# Nanobody substitutions against a Hymenobacteraceae lactate dehydrogenase

The target was lactate dehydrogenase from Hymenobacteraceae.

Target sequence: MKVIAYGIRPSEKGLLAQANHKKHEITLISNPLSAETAFYAQGKEAVIVFAPSGVSGHALKVLAALGIRFIATRFDGPGPGSPGKGTAARLGILWANVTVPSTPGQAPSLEDLQRAAAQTIRQLDDWQLLA

Starting nanobody, numbered sequentially along the chain: QVQLVESGGGVVQAGGSLRLSCAASGSISRYNFAAWYRQAPGNVRRLVAAIRIETGATNYEDSVRGRFTISRDNAENTVSLQMNSLKPEDTAIYYCNVLKLETLDGPGSESWGQGTQVTVSS

A model of the two together, with the target as the first chain:
Amino acid sequence: MKVIAYGIRPSEKGLLAQANHKKHEITLISNPLSAETAFYAQGKEAVIVFAPSGVSGHALKVLAALGIRFIATRFDGPGPGSPGKGTAARLGILWANVTVPSTPGQAPSLEDLQRAAAQTIRQLDDWQLLA
Amino acid sequence: QVQLVESGGGVVQAGGSLRLSCAASGSISRYNFAAWYRQAPGNVRRLVAAIRIETGATNYEDSVRGRFTISRDNAENTVSLQMNSLKPEDTAIYYCNVLKLETLDGPGSESWGQGTQVTVSS
Repeated sequence: MKVIAYGIRPSEKGLLAQANHKKHEITLISNPLSAETAFYAQGKEAVIVFAPSGVSGHALKVLAALGIRFIATRFDGPGPGSPGKGTAARLGILWANVTVPSTPGQAPSLEDLQRAAAQTIRQLDDWQLLA
Repeated sequence: QVQLVESGGGVVQAGGSLRLSCAASGSISRYNFAAWYRQAPGNVRRLVAAIRIETGATNYEDSVRGRFTISRDNAENTVSLQMNSLKPEDTAIYYCNVLKLETLDGPGSESWGQGTQVTVSS
């Protein structure tokens, strides 16, 4: 599947590559997803968002217009809700959140980040069955 | 890494037209995007227009939408900017750019031309 990842940190690139095993074509952008950067998703099927900020309605409208069908979010720690999920549903975009478990005041362990990367790729695998 | 050479700049009266051309030393089809940027004196370089090389899908800065047209020719390895209804505020150095985004499987790359001056007199 053709995928683009926004806001990925250098430390997570290797973990995602290991989990992916060259299965999906994953384009990387260090910039956060915004209405302006959403144009880079042209020709892609799915988006991964690593930045902790939510996904704006404006960015979602651009992604929908580009034919994006799937969004996976990677936010640190448990989140009460994902801003933009309702808008994505109205635009026909399937949404999944991959939570990274954390202890307050501590960074996630390497094992937690490896598990999150594997869960992210597993979500892409499941969506590829629908594509 | 391709080399980019812009041409077609010059001096033109307000309301006039210019066509900028950007010749690449090699295949542009290996890149994801081509773009034109401009830089007015004392300002940062800003995006004017972008095109996805594979699909031809375009994006424009609001101030040029409807007046400027970006195009590319993958066979001739050229990128063009047709500029109509030119205004004094369009005066700038225009830069051609090609961009290949990084993937998990390989690095990205980016190339810039040296720029061409466009001057619009009132």

Nothing here was measured: the structures were predicted, and each effect on binding was a computational judgment of the modelled interface.

## Step 1: L99Y

L99Y, in CDR3, was predicted to be severely damaging. The nanobody's Leu99 had packed against Tyr40 on a target helix, and with tyrosine in its place the complex could no longer be modelled reliably. The longer, rigid ring may have needed more room than this spot offered. The starting design remained the reference.

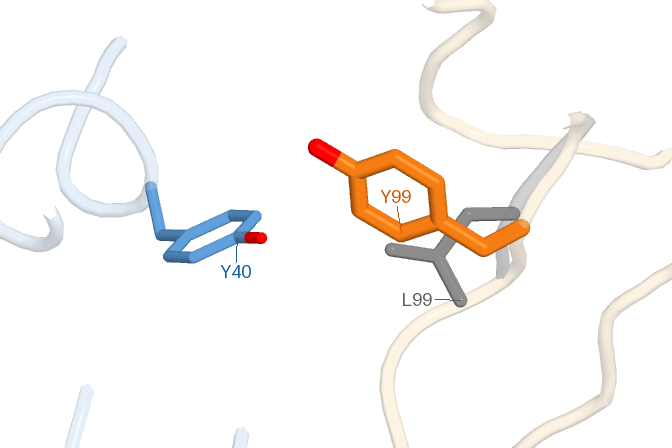
L99Y near target Tyr40, with the old side chain in gray, the new one in orange and target residues in blue. Each close-up shows one of several predicted models, with close polar atoms joined by dashes; only those that persist from model to model count as bonds in the text.

## Step 2: T55F

With T55F, in CDR2, the modelled interaction got weaker. Thr55 had hydrogen-bonded to Gln42 in a target loop. Phenylalanine has no hydroxyl to offer, and in this background it found no lasting contact to compensate. The nanobody's nearby Ala57 also lost its packing against Gln42, and the substitution was dropped.

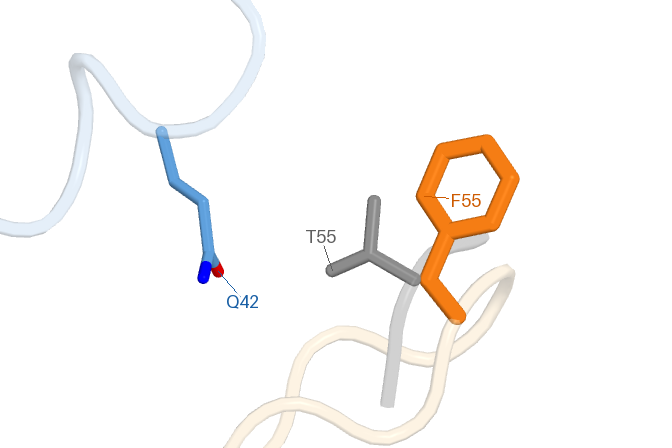
T55F and target Gln42.

## Step 3: E102W

The calculation strongly disfavored E102W. Glu102, in CDR3, had formed a salt bridge with target Lys13 while packing against Leu28 and hydrogen-bonding to it backbone to backbone. Tryptophan removed the negative charge and added considerable bulk, and no dependable binding geometry emerged.

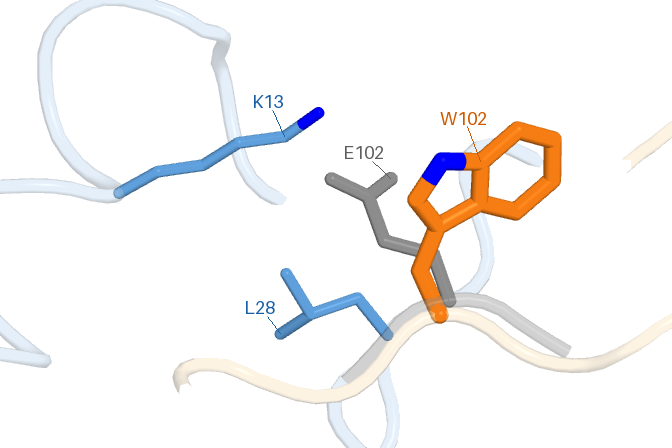
E102W beside target Lys13 and Leu28.

## Step 4: E102H

Predicted binding was also much weaker with E102H. Histidine is smaller than tryptophan and can form hydrogen bonds, but it cannot supply a negative charge opposite target Lys13. The nanobody's placement again became uncertain, suggesting that polarity alone could not stand in for the glutamate. Glu102 stayed.

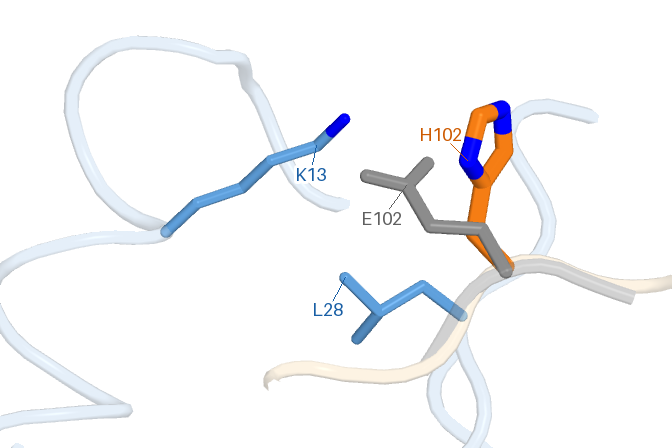
E102H with target Lys13 and Leu28.

## Step 5: T58F

T58F was predicted to be tolerated, with no clear gain or loss. Thr58, in CDR2, only grazed target Phe39, and the phenylalanine did the same. An aromatic ring next in sequence to interface residues evidently did not guarantee new packing. The reference was unchanged.

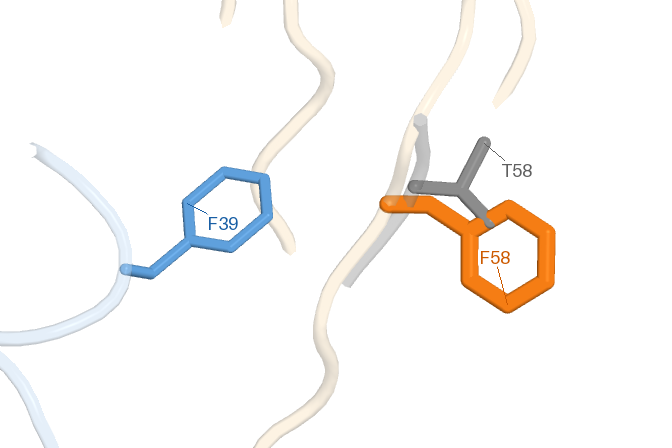
T58F and target Phe39.

## Step 6: R52N

R52N made the modelled interaction stronger. Arg52, in CDR2, had packed against target Gln42 and hydrogen-bonded to its backbone, but it also held a positive charge close to target Lys44. Asparagine still packed against Gln42 and hydrogen-bonded to it, and the nanobody's Thr55 gained packing against the same residue.

The likely benefit was relief of charge repulsion without giving up the hold on the loop. The R52N design became the reference.

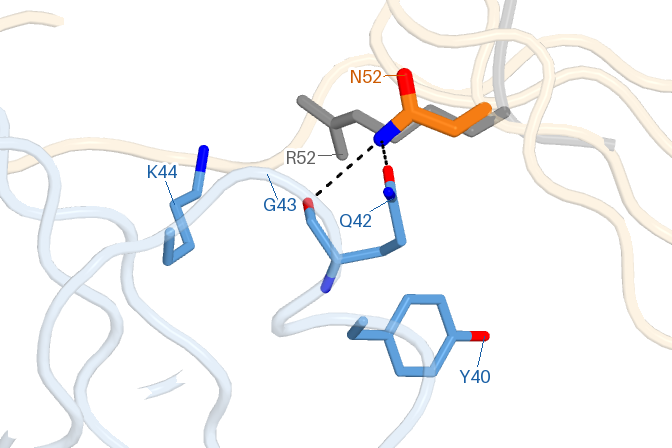
R52N among target Tyr40, Gln42, Gly43 and Lys44.

## Step 7: N59W/L104R

The pair N59W/L104R was expected to reduce affinity sharply. Asn59, in CDR2, had rested against target Phe39. Leu104, in CDR3, had nestled between Leu16, Ala17 and Asn20 of a target helix and Ile26 and Leu28 of a strand, with a backbone hydrogen bond to Ile26.

The variant could not be placed with any certainty. Forcing a charge into that largely nonpolar pocket was a plausible cause, although the bulky tryptophan could also have contributed.

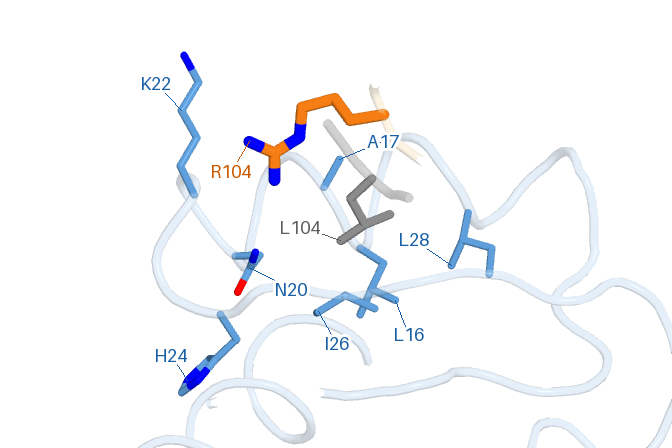
L104R with target Leu16, Ala17, Asn20, Ile26 and Leu28.

## Step 8: L104Y/D105W

L104Y/D105W, both in CDR3, gave weaker predicted binding. Tyr104 still packed against target Ala17, Ile26 and Leu28 and hydrogen-bonded to the Ala17 backbone, but it lacked leucine's contacts with Leu16 and Asn20 and the backbone bond to Ile26. Asp105 had only brushed target Lys22, whereas Trp105 lay against Glu25. Elsewhere, the nanobody's Phe33 gained packing against target Gln42 as Thr55 lost it.

The new contacts apparently did not make up for a poorer fit in the pocket, though neither substitution was tested alone. Neither was kept.

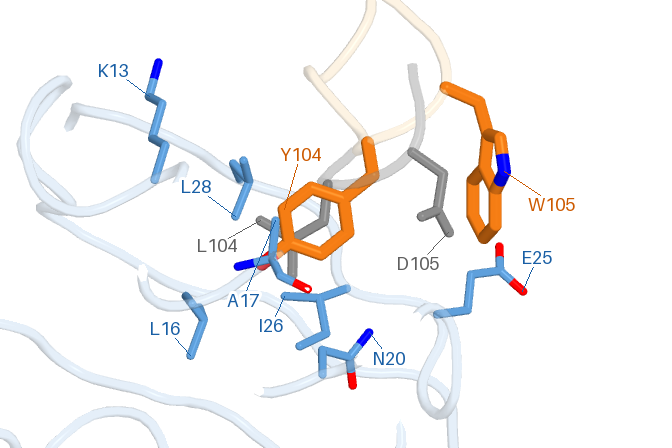
L104Y/D105W with target Leu16, Ala17, Asn20, Glu25, Ile26 and Leu28.

## Step 9: E102R

E102R was disfavored by the calculation. Arginine preserved the backbone hydrogen bond to target Leu28, but the packing against Leu28 was lost and the salt bridge to Lys13 gave way to neighboring positive charges.

Every replacement at 102 had removed the acid and fared worse, consistent with a useful salt bridge. Charge could not be the whole story, since arginine did less predicted harm than either ring, albeit against a different reference. Its flexibility may have helped the backbone stay paired.

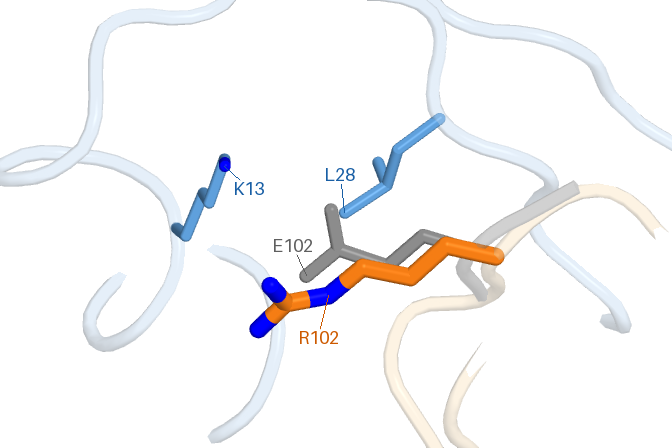
E102R alongside target Lys13 and Leu28.

## Step 10: L104G

The modelled interaction got far weaker with L104G, and no reliable complex was found. Glycine removed the side chain that had filled the space between the target's helix and strand, and it may also have loosened CDR3. Glycine can still make backbone hydrogen bonds, so the result suggested that pairing with target Ile26 needed side-chain support.

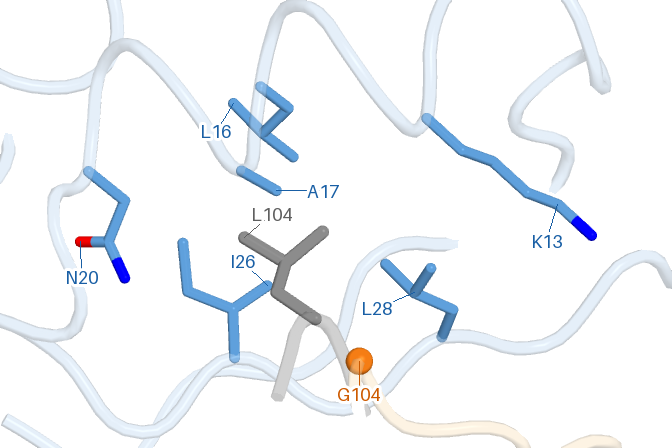
L104G with target Leu16, Ala17, Asn20, Ile26 and Leu28.

## Step 11: T58D/N59G

T58D/N59G was predicted to be damaging. Asp58 remained as marginal to target Phe39 as the threonine had been, while Gly59 hardly reached the ring that Asn59 had packed against. The nanobody's Thr55 also lost its packing against target Gln42. Removing the side chain at 59 seemed the likelier cause, but an effect of the new charge at 58 could not be excluded.

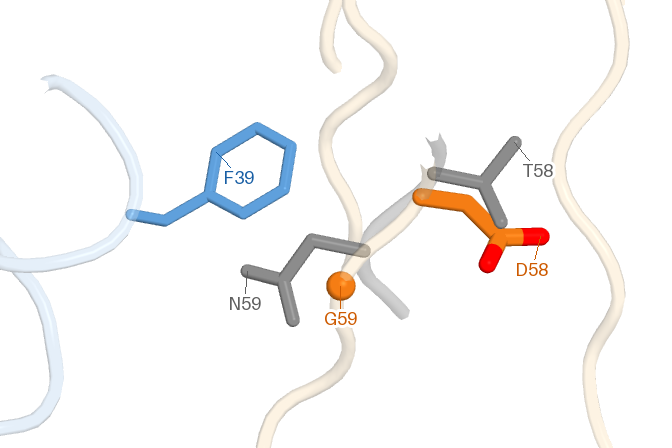
T58D/N59G near target Phe39.

## Step 12: L104S

L104S was expected to reduce affinity greatly. As with glycine, the nanobody found no well-defined position on the target. Serine is short and polar, and it probably could not replace leucine's hydrophobic contact with target Leu16, Ile26 and Leu28. Leu104 was retained.

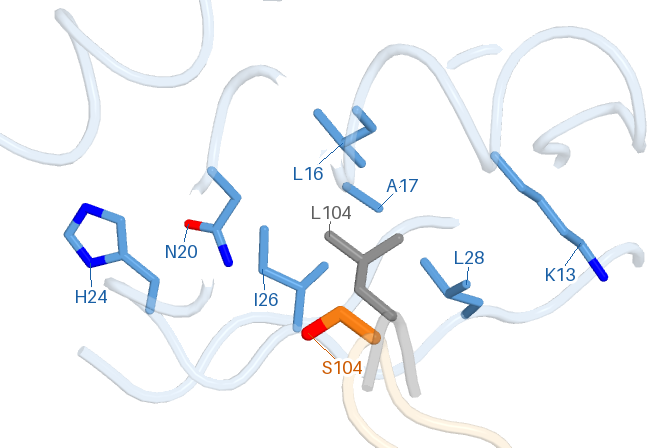
L104S among target Leu16, Ala17, Asn20, Ile26 and Leu28.

## Step 13: N52S

N52S left predicted binding about the same. Serine made only glancing contact with target Phe39 and Gln42, giving up asparagine's hydrogen bond and packing. The nanobody's Thr55 lost both kinds of contact with Gln42 too, while Phe33 gained packing there.

These hydrogen bonds therefore looked dispensable, and the earlier gain from R52N may have owed more to removing arginine than to anything particular about asparagine. The reference kept Asn52.

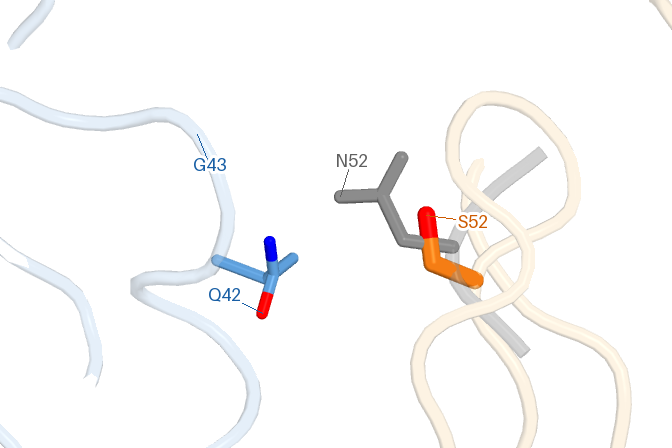
N52S beside target Gln42 and Gly43.

## Step 14: T103I/L104K

The calculation came out heavily against T103I/L104K. Thr103 had packed against Thr27 on the target strand, next to the pocket occupied by Leu104. The variant yielded no trustworthy arrangement from which to read new contacts. A charged lysine would be expected to suit the pocket poorly, but the isoleucine's share of the loss remained unknown.

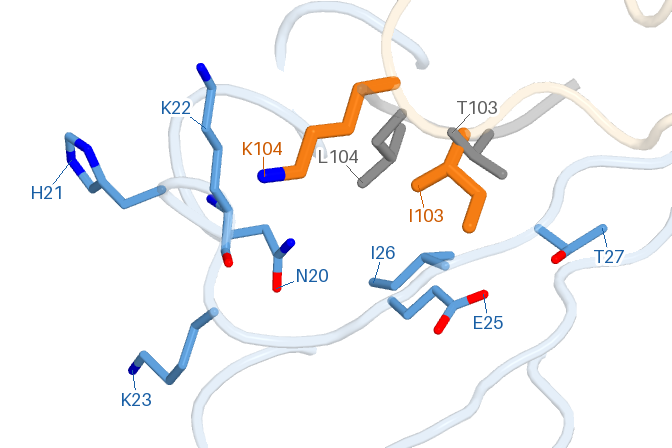
T103I/L104K laid onto the earlier design's pose, with target Asn20, Lys22, Ile26 and Thr27.

## Step 15: F33Y/N52V

With F33Y/N52V, predicted binding was weaker. Phe33, in CDR1, had packed against target Phe39 and Tyr40. Tyrosine kept those contacts and added a hydrogen bond to the Tyr40 backbone. Val52 packed against target Phe39 and Gln42 but could not make asparagine's hydrogen bond.

The contacts did not readily explain the decline, since Ser52 had lost that same bond without evident cost. Neither substitution was carried forward.

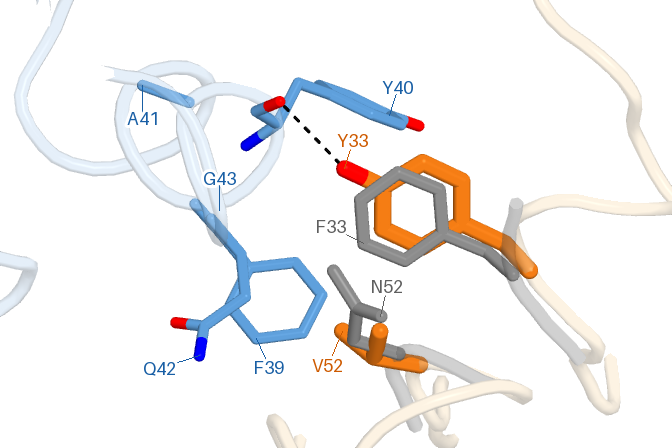
F33Y/N52V with target Phe39, Tyr40 and Gln42.

## Step 16: I28L/L101E

I28L/L101E weakened the modelled interaction. The nanobody's residue 28, in CDR1, made no persistent target contact as either isoleucine or leucine. In CDR3, Leu101 had packed against target Thr27 and Tyr40. Glu101 kept Thr27 and formed a salt bridge with Lys44, but lost Tyr40, and the nanobody's Thr55 stopped packing against Gln42.

Hydrophobic contact with Tyr40 may have been worth more than the new charge pair, although an indirect effect of I28L was possible.

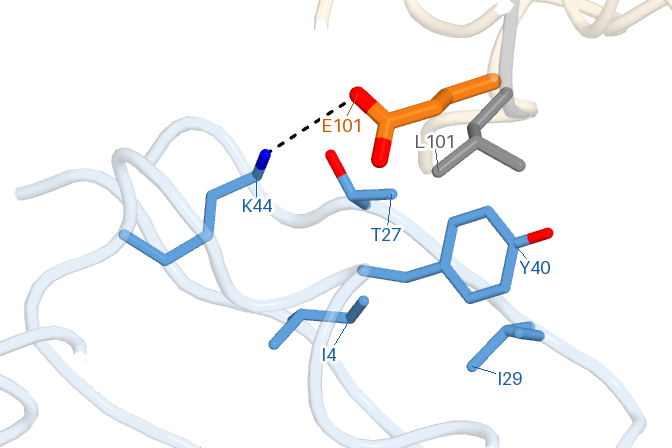
L101E with target Thr27, Tyr40 and Lys44.

## Step 17: L99D/L104I

L99D/L104I was predicted to be highly damaging. Ile104 reproduced most of leucine's contacts, packing against target Leu16, Ala17, Ile26 and Leu28 and keeping the backbone bond to Ile26, though it missed Asn20. Asp99 lost leucine's contact with target Tyr40 and gained nothing stable. In CDR2, Thr55 and Ala57 both let go of target Gln42.

With the pocket still largely filled, the aspartate was the more likely culprit, but this pair could not establish that isoleucine was harmless. The R52N design remained the reference.

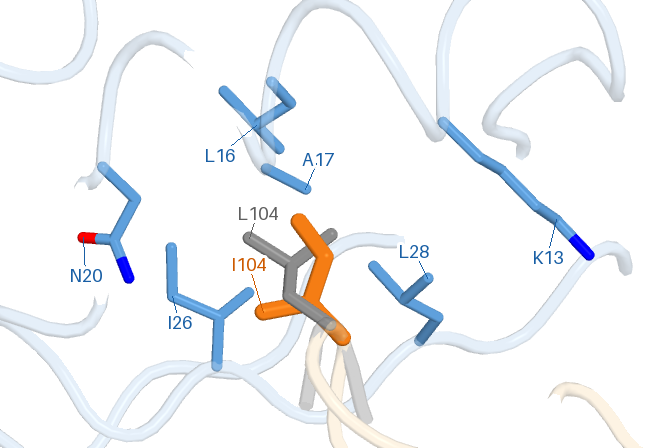
L104I among target Leu16, Ala17, Asn20, Ile26 and Leu28.

## Step 18: F33I/T55F

F33I/T55F was expected to enhance affinity. Ile33 packed against target Phe39 and Tyr40, as phenylalanine had. Phe55 gave up threonine's hydrogen bond but lay against target Gln42 and Gly43. The nanobody's Ala57 gained a backbone hydrogen bond to Gln42, while Asn52 lost its hydrogen bond to that residue.

T55F alone had been disfavored when Phe33 and Arg52 were present. Smaller side chains at those positions may have let the ring settle onto the target loop, but the gain could not be assigned to either substitution individually. This variant became the reference.

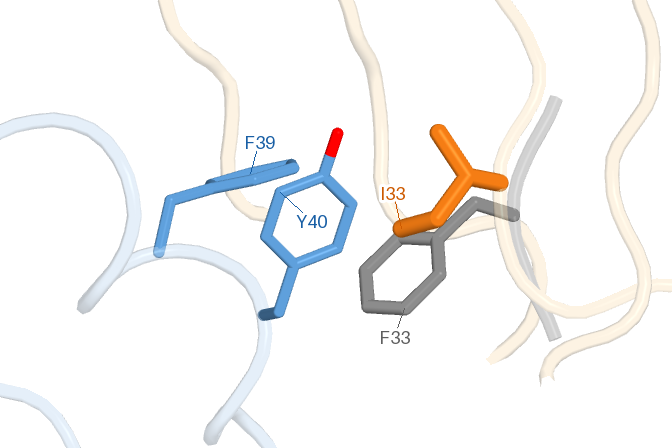
F33I against target Phe39 and Tyr40.

## The resulting design

The best design carried F33I/R52N/T55F. Its interface was modelled with confidence, and its predicted binding was much stronger than that of the starting nanobody.

Final sequence: QVQLVESGGGVVQAGGSLRLSCAASGSISRYNIAAWYRQAPGNVRRLVAAINIEFGATNYEDSVRGRFTISRDNAENTVSLQMNSLKPEDTAIYYCNVLKLETLDGPGSESWGQGTQVTVSS

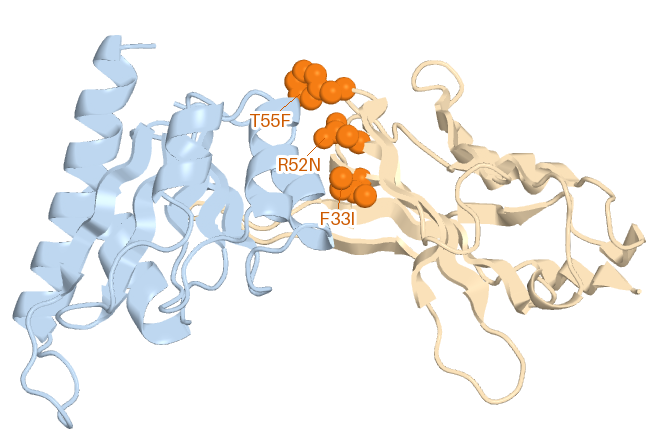
The whole final complex, with the target in pale blue, the nanobody in pale orange and side chains that differ from the start as orange spheres.

## What the predictions favored against this target

The calculations favored a CDR3 running along the target strand, with backbone hydrogen bonds from nanobody residues 102 and 104 to target Leu28 and Ile26, and Thr103 resting on Thr27. Position 104 called for a medium-sized hydrophobic side chain, with leucine the best seen. Glycine and serine were very costly there, and variants carrying a charge or a ring also lost ground, though alongside other substitutions. Position 102 favored glutamate opposite target Lys13 over either a ring or a positive charge.

Around target Phe39 and Tyr40, the preferred design used aliphatic residues at nanobody positions 33 and 101, with Ala50 and Asn59 adding contact to Phe39. Leucine was also best left at 99, although its contact with Tyr40 was not evident in the final model. Tyrosine at 99 was strongly disfavored, and pairs that put an acid at 99 or 101, or glycine at 59, also fared worse.

At the target's Gln42 loop, the predictions favored a small, neutral, polar residue at nanobody position 52 over an arginine close to Lys44. Ala57 supplied packing and a backbone hydrogen bond, and phenylalanine at 55 was favored only in the company of Ile33 and Asn52. Extra hydrogen bonds or salt bridges did not ensure stronger predicted binding, especially where they came at the expense of existing hydrophobic packing.